# Editing a minibinder against a Sphingobacterium S24/S26 family peptidase

The target was an S24/S26 family peptidase from Sphingobacterium sp.

Target sequence: MRKTENLILENADFFQIAQEFLESGQQVKFTLKGFSMLPFLRQGDAIWLEAAKYSELRTGDILLVKWKGLFILHRLVFRNRTQLYLAGDNNLFRIEKVSCDDVMARVTRFESKGKQVSAAGAEQRIRGILWFMMRPARWAKYSIAKILRR

Starting binder: MDDFDFDLDELFVVQIKISVAIFKFMKKKKKKGKLKPKSDEDFEELKKQLLEIIKDIDDPELRKQLKELIKENKKALIKFISELL

All structures and outcomes here came from computed predictions of the interface, not from measurements.

## The N-terminal loop and the helix 4 edge

Design 1 changed F to K at position 4, F to L at position 6 and E to Q at position 61, and was predicted to stabilize the complex. In the binder's N-terminal loop, K4 traded contacts with target Y85, I95 and K97 for a backbone hydrogen bond to target N80. L6 stayed against target F78 and Y85, adding a backbone hydrogen bond to the latter, while binder D3 gained a salt bridge with target R81. The loop may have settled better along the target's strands. These edits were carried forward as the running best.

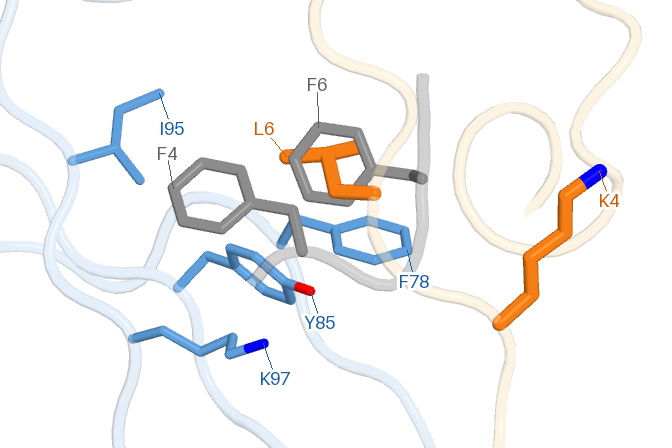
F to L at position 6 and F to K at position 4 near target F78, Y85, I95 and K97, with old side chains gray, new ones orange and target residues blue. Each close-up shows one of several predicted models, with close polar atoms joined by dashes; the discussion ignores those that don't recur across predictions.

Design 2 tried D to E at position 2, E to Q at position 72 and K to S at position 79, leaving predicted stability about the same. Neither E2 nor Q72 held a lasting contact. On helix 4, S79 replaced a salt bridge to target E123 with a hydrogen bond, suggesting that the charge pair was dispensable. The running best stood.

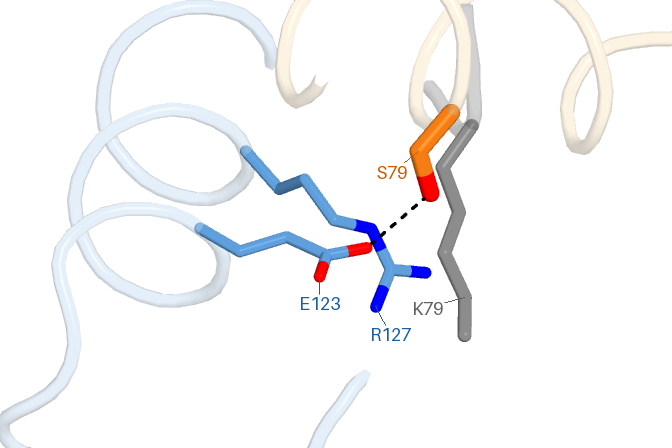
K to S at position 79, near target E123 and R127.

Design 3 combined L to I at position 6, F to L at position 12 and K to H at position 79, with little predicted change. I6 reproduced leucine's contacts, L12 only grazed target P136, and H79 hydrogen-bonded to target E123. These edits seemed tolerable together but were not kept.

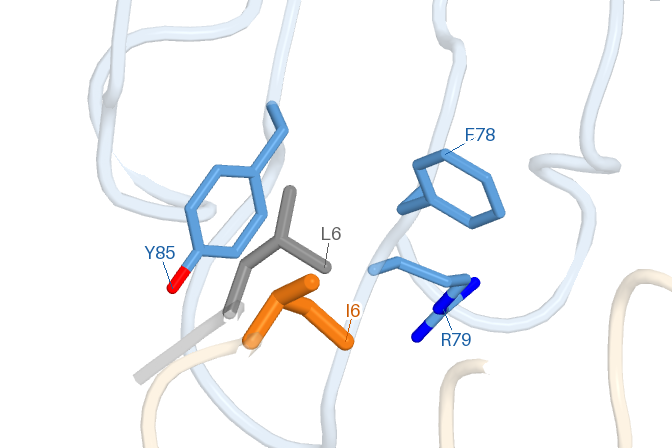
L to I at position 6, near target F78, R79 and Y85.

In design 4, K to R at position 4, L to M at position 6 and A to S at position 76 were predicted to destabilize the complex. R4 and M6 preserved their predecessors' contacts, whereas S76 loosened from target E123 and I126. Binder F12 also left target P136, so no single cause stood out.

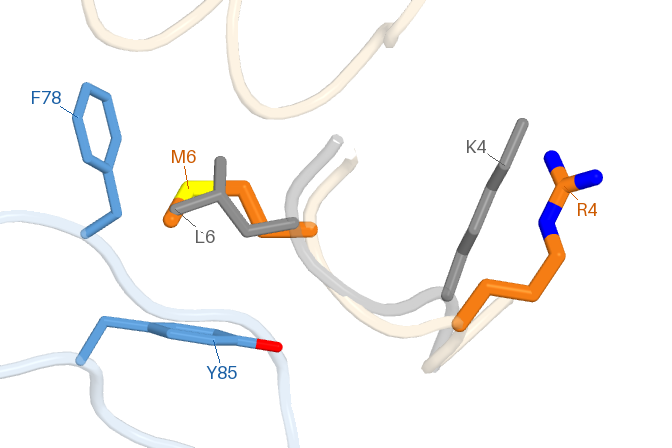
L to M at position 6 and K to R at position 4, with target F78 and Y85.

Design 5, with L to F at position 6, F to L at position 12 and I to V at position 22, was predicted to destabilize the complex. F6 added a contact with target R79 and V22 retained target M134, but L12 lost target P136 and binder D3 lost its hydrogen bond to target R81. The larger ring may have shifted the loop unfavorably.

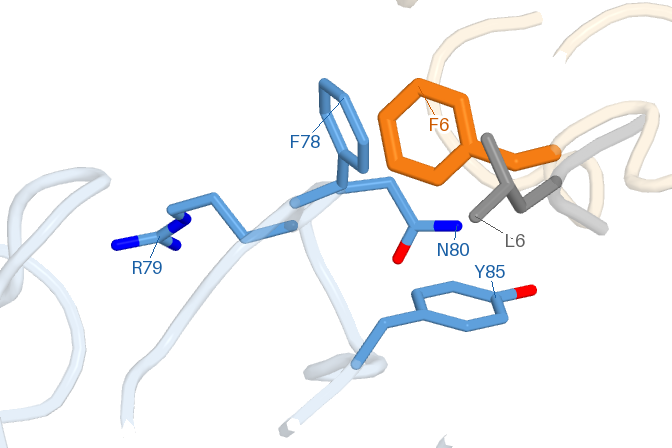
L to F at position 6, among target F78, R79, N80 and Y85.

## Helix 1 and the target's F132 to P136 stretch

Design 6 changed D to V at position 3, L to E at position 6 and Q to E at position 15. The predicted destabilization was large. V3 lost the salt bridge to target R81, and E6 left target F78 and Y85, an aromatic patch probably ill suited to a carboxylate. On helix 1, E15 gained a salt bridge with target R135 but lost the hydrogen bond to target F132's backbone. Unlike glutamine, charged glutamate has no side-chain hydrogen to donate.

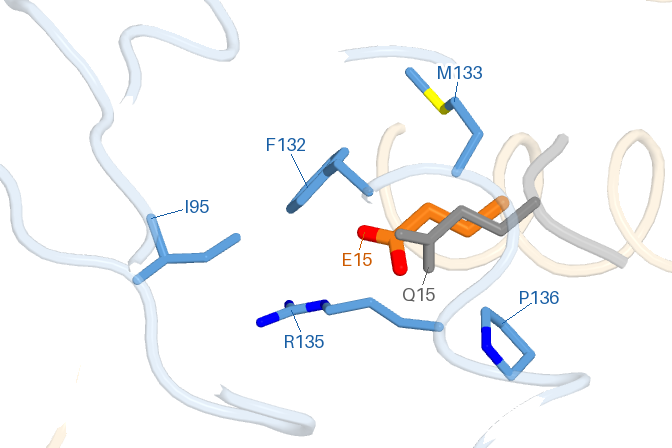
Q to E at position 15, with target F132, M133, R135 and P136.

Design 7 introduced Q to K at position 15, E to Y at position 72 and K to I at position 79, and was predicted to destabilize the complex severely. The binder could not be placed reliably, leaving its new contacts unknown. Losing the Q15 amide's hydrogen bond to target F132 would fit both this result and the previous one.

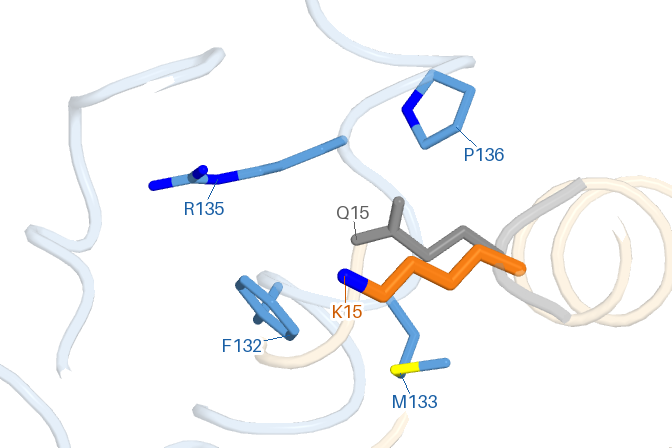
Q to K at position 15, overlaid on the earlier pose near target F132, M133, R135 and P136.

## Helices 3 and 4 along the target helix

Design 8 carried I to M at position 22, L to D at position 69 and E to Y at position 83, and predicted stability was essentially unchanged. M22 still met target M134. D69 left target R125 and I129 but kept I126 and hydrogen-bonded to target T59, while Y83 exchanged a salt bridge with target R127 for contact with target F40. Gains plausibly offset losses, and the running best remained.

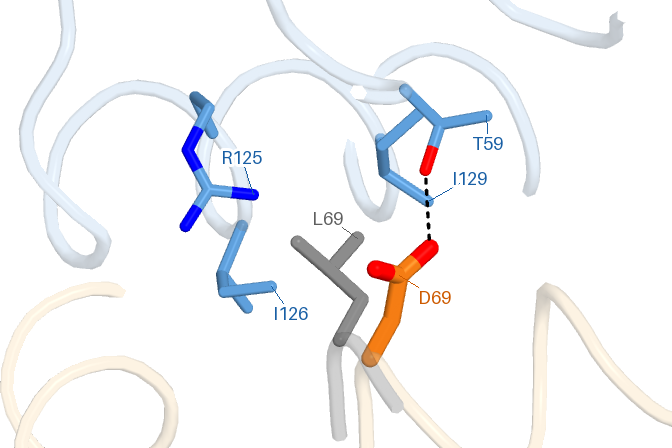
L to D at position 69, near target T59, R125, I126 and I129.

For design 9, Q to H at position 61, L to F at position 69 and F to L at position 80 were predicted to destabilize the complex. H61 added target N80, and F69 lost target R125. Binder F80 had spanned target R127, L130, W131 and M134, but leucine reached only the first two, probably leaving hydrophobic surface uncovered.

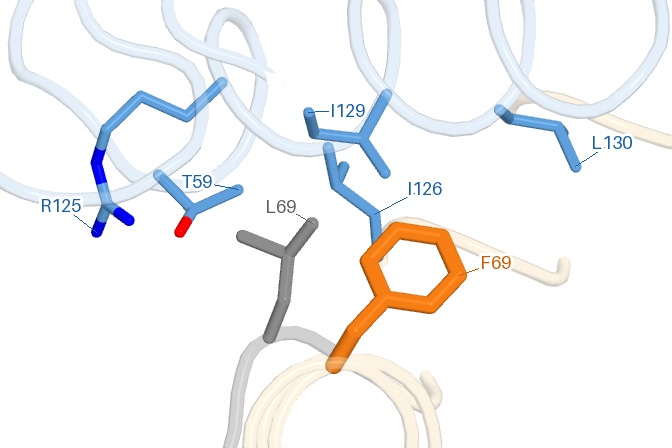
L to F at position 69, with target R125, I126, I129 and L130.

Design 10 changed D to Y at position 59, L to A at position 66 and F to H at position 80, giving a large predicted destabilization. Y59 gained a firmer contact with target F78, but A66 fell short of target M133, and the more polar H80 retained only target R127. Either hydrophobic loss could have been responsible.

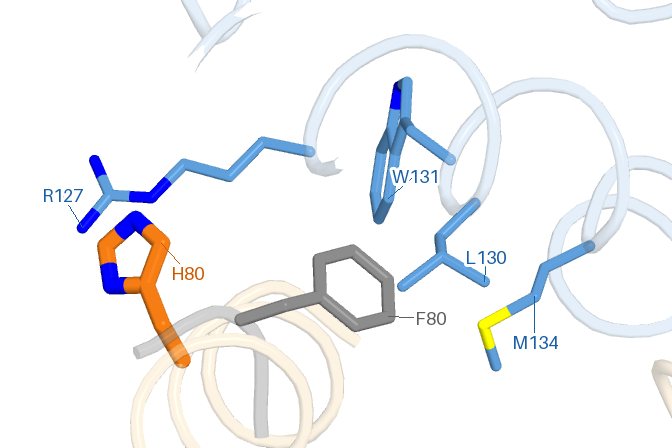
F to H at position 80, among target R127, L130, W131 and M134.

Design 11 combined D to E at position 2, L to V at position 62 and L to A at position 66, and was predicted to destabilize the complex greatly. V62 still touched target F78, but binder A66 and V14 both lost target M133. With binder F80 intact this time, suspicion fell on the shortened side chain at 66, though that edit was never tested alone.

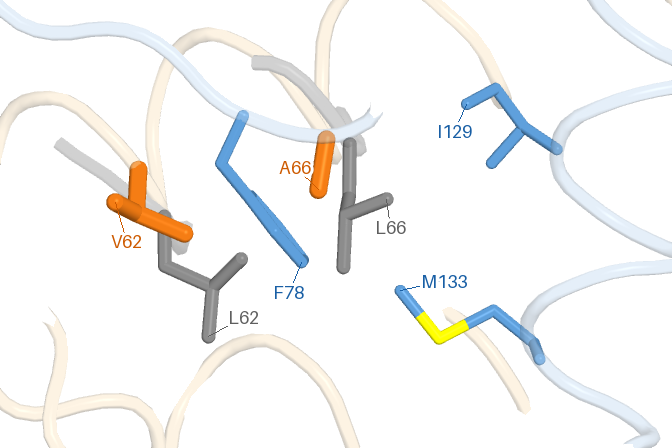
L to V at position 62 and L to A at position 66, near target F78, I129 and M133.

## The binder's loops and neighboring helices

In design 12, D to E at position 5, N to S at position 73 and A to G at position 76 were predicted to stabilize the complex. E5 kept the salt bridge to target K97 but dropped a hydrogen bond to target Y85. S73 newly touched target A122, while G76 only brushed the target helix. Nearby, binder I70 reached target I126 and binder E72 formed a salt bridge with target R125. Smaller residues around the turn may have let helix 3 settle closer. This became the running best.

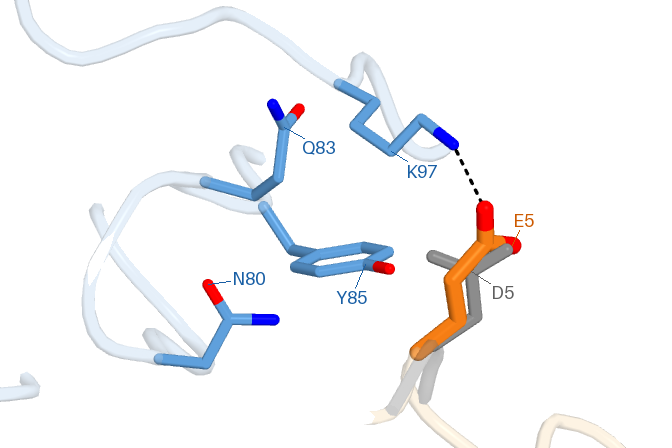
D to E at position 5, with target N80, Q83, Y85 and K97.

Design 13 tried E to V at position 5, D to E at position 59 and L to D at position 66. It was predicted to destabilize the complex sharply, and no dependable binding arrangement emerged. Valine could not preserve the salt bridge to target K97, and aspartate put a likely costly charge where leucine had met target M133.

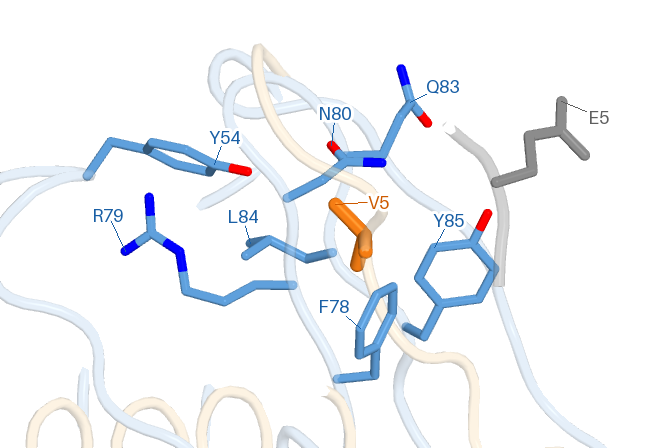
E to V at position 5, overlaid on the earlier pose near target N80, Q83 and Y85.

## The helical face from target F78 to M134

With I to R at position 18, E to D at position 72 and L to Y at position 84, design 14 was predicted to destabilize the complex heavily. Its placement was too uncertain to interpret. Previously, I18 and L84 had rested against target M133 and M134, respectively, and E72 had paired with target R125. Charge or extra bulk beside the methionines may have disrupted the fit.

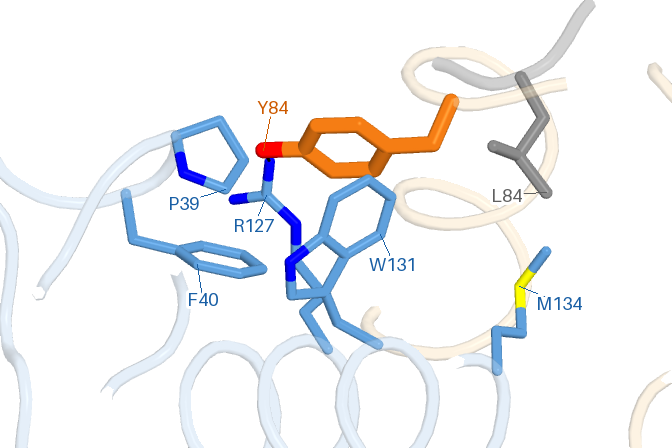
L to Y at position 84, near target F40, R127, W131 and M134.

Design 15 changed Q to R at position 65, L to K at position 69 and I to T at position 70. Predicted destabilization was severe, with no trustworthy model of the complex. Binder Q65 had hydrogen-bonded to target T59 and the backbone of target R79, while L69 and I70 had covered target I126. The new positive charges may also have been repelled by target R79 and R125.

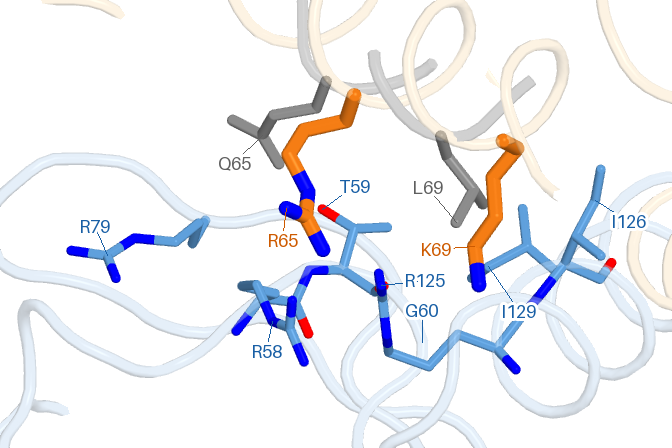
Q to R at position 65 and L to K at position 69, overlaid on the earlier pose near target T59, R79, R125 and I126.

Design 16 brought L to I at position 6, L to Q at position 62 and E to L at position 72, and was predicted to destabilize the complex. I6 again preserved leucine's contacts. Likelier causes were polar Q62 against target F78, or L72 trading the salt bridge with target R125 for contact with target I126.

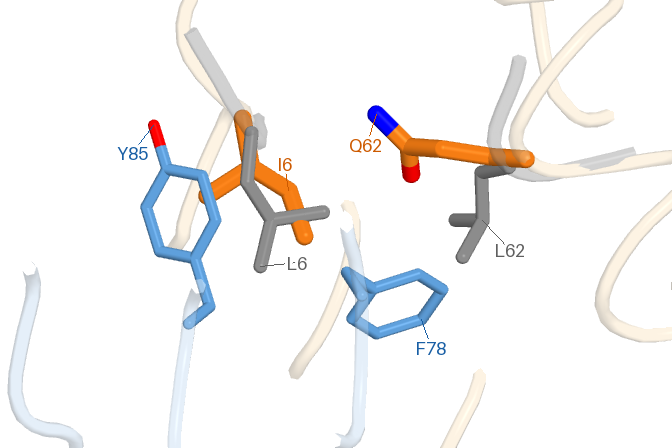
L to I at position 6 and L to Q at position 62, with target F78 and Y85.

In design 17, Q to F at position 65, S to Y at position 73 and K to H at position 79 were predicted to destabilize the complex greatly. F65 touched target I129 but could not make glutamine's hydrogen bonds. Y73 moved from target A122 to E123 and I126, and H79 lost target R127. Together with design 15, this suggested that binder Q65 anchored helix 3.

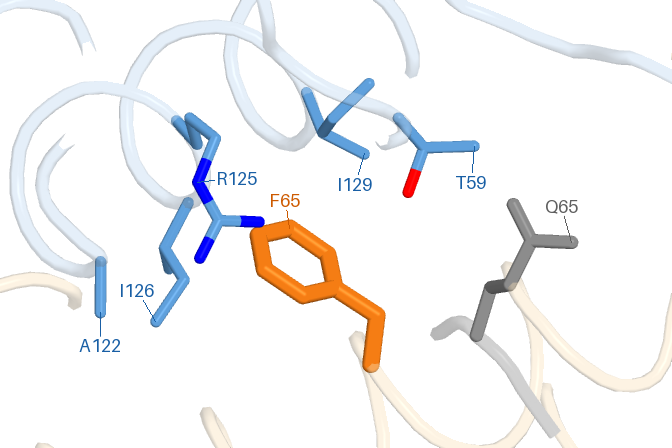
Q to F at position 65, with the old binder overlaid on the new pose near target T59, I126 and I129.

## The whole interface

The best overall was design 12, which included the edits of design 1 and was predicted to form a far more stable complex than the starting binder.

Final binder: MDDKELDLDELFVVQIKISVAIFKFMKKKKKKGKLKPKSDEDFEELKKQLLEIIKDIDDPQLRKQLKELIKESKKGLIKFISELL

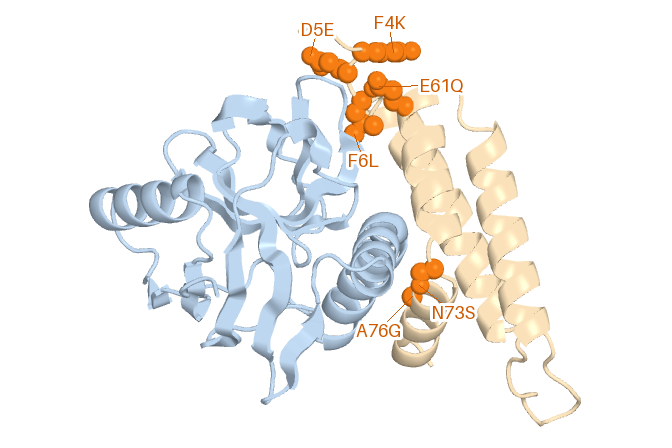
The final complex, with the target pale blue, the binder pale orange and side chains that differ from the start as orange spheres.

Because edits came in groups, preferences at single positions are inferences. The predictions favored hydrophobic cover for the target helix: binder I18 and L66 against target M133, binder L84 against target M134, and the ring of binder F80 across target L130, W131 and M134. Around target F78 and Y85, they favored aliphatic residues at binder positions 6 and 62.

Among polar residues, they favored glutamines at binder positions 15 and 65 for hydrogen bonds to the target backbone, and acids at 3, 5 and 72 facing target R81, K97 and R125. Small residues suited binder positions 73 and 76, while 22, 79 and 83 tolerated some variation. The predictions disfavored charge at binder positions 6, 18 and 66, smaller side chains at 66 and 80, and replacement of either hydrogen-bonding glutamine.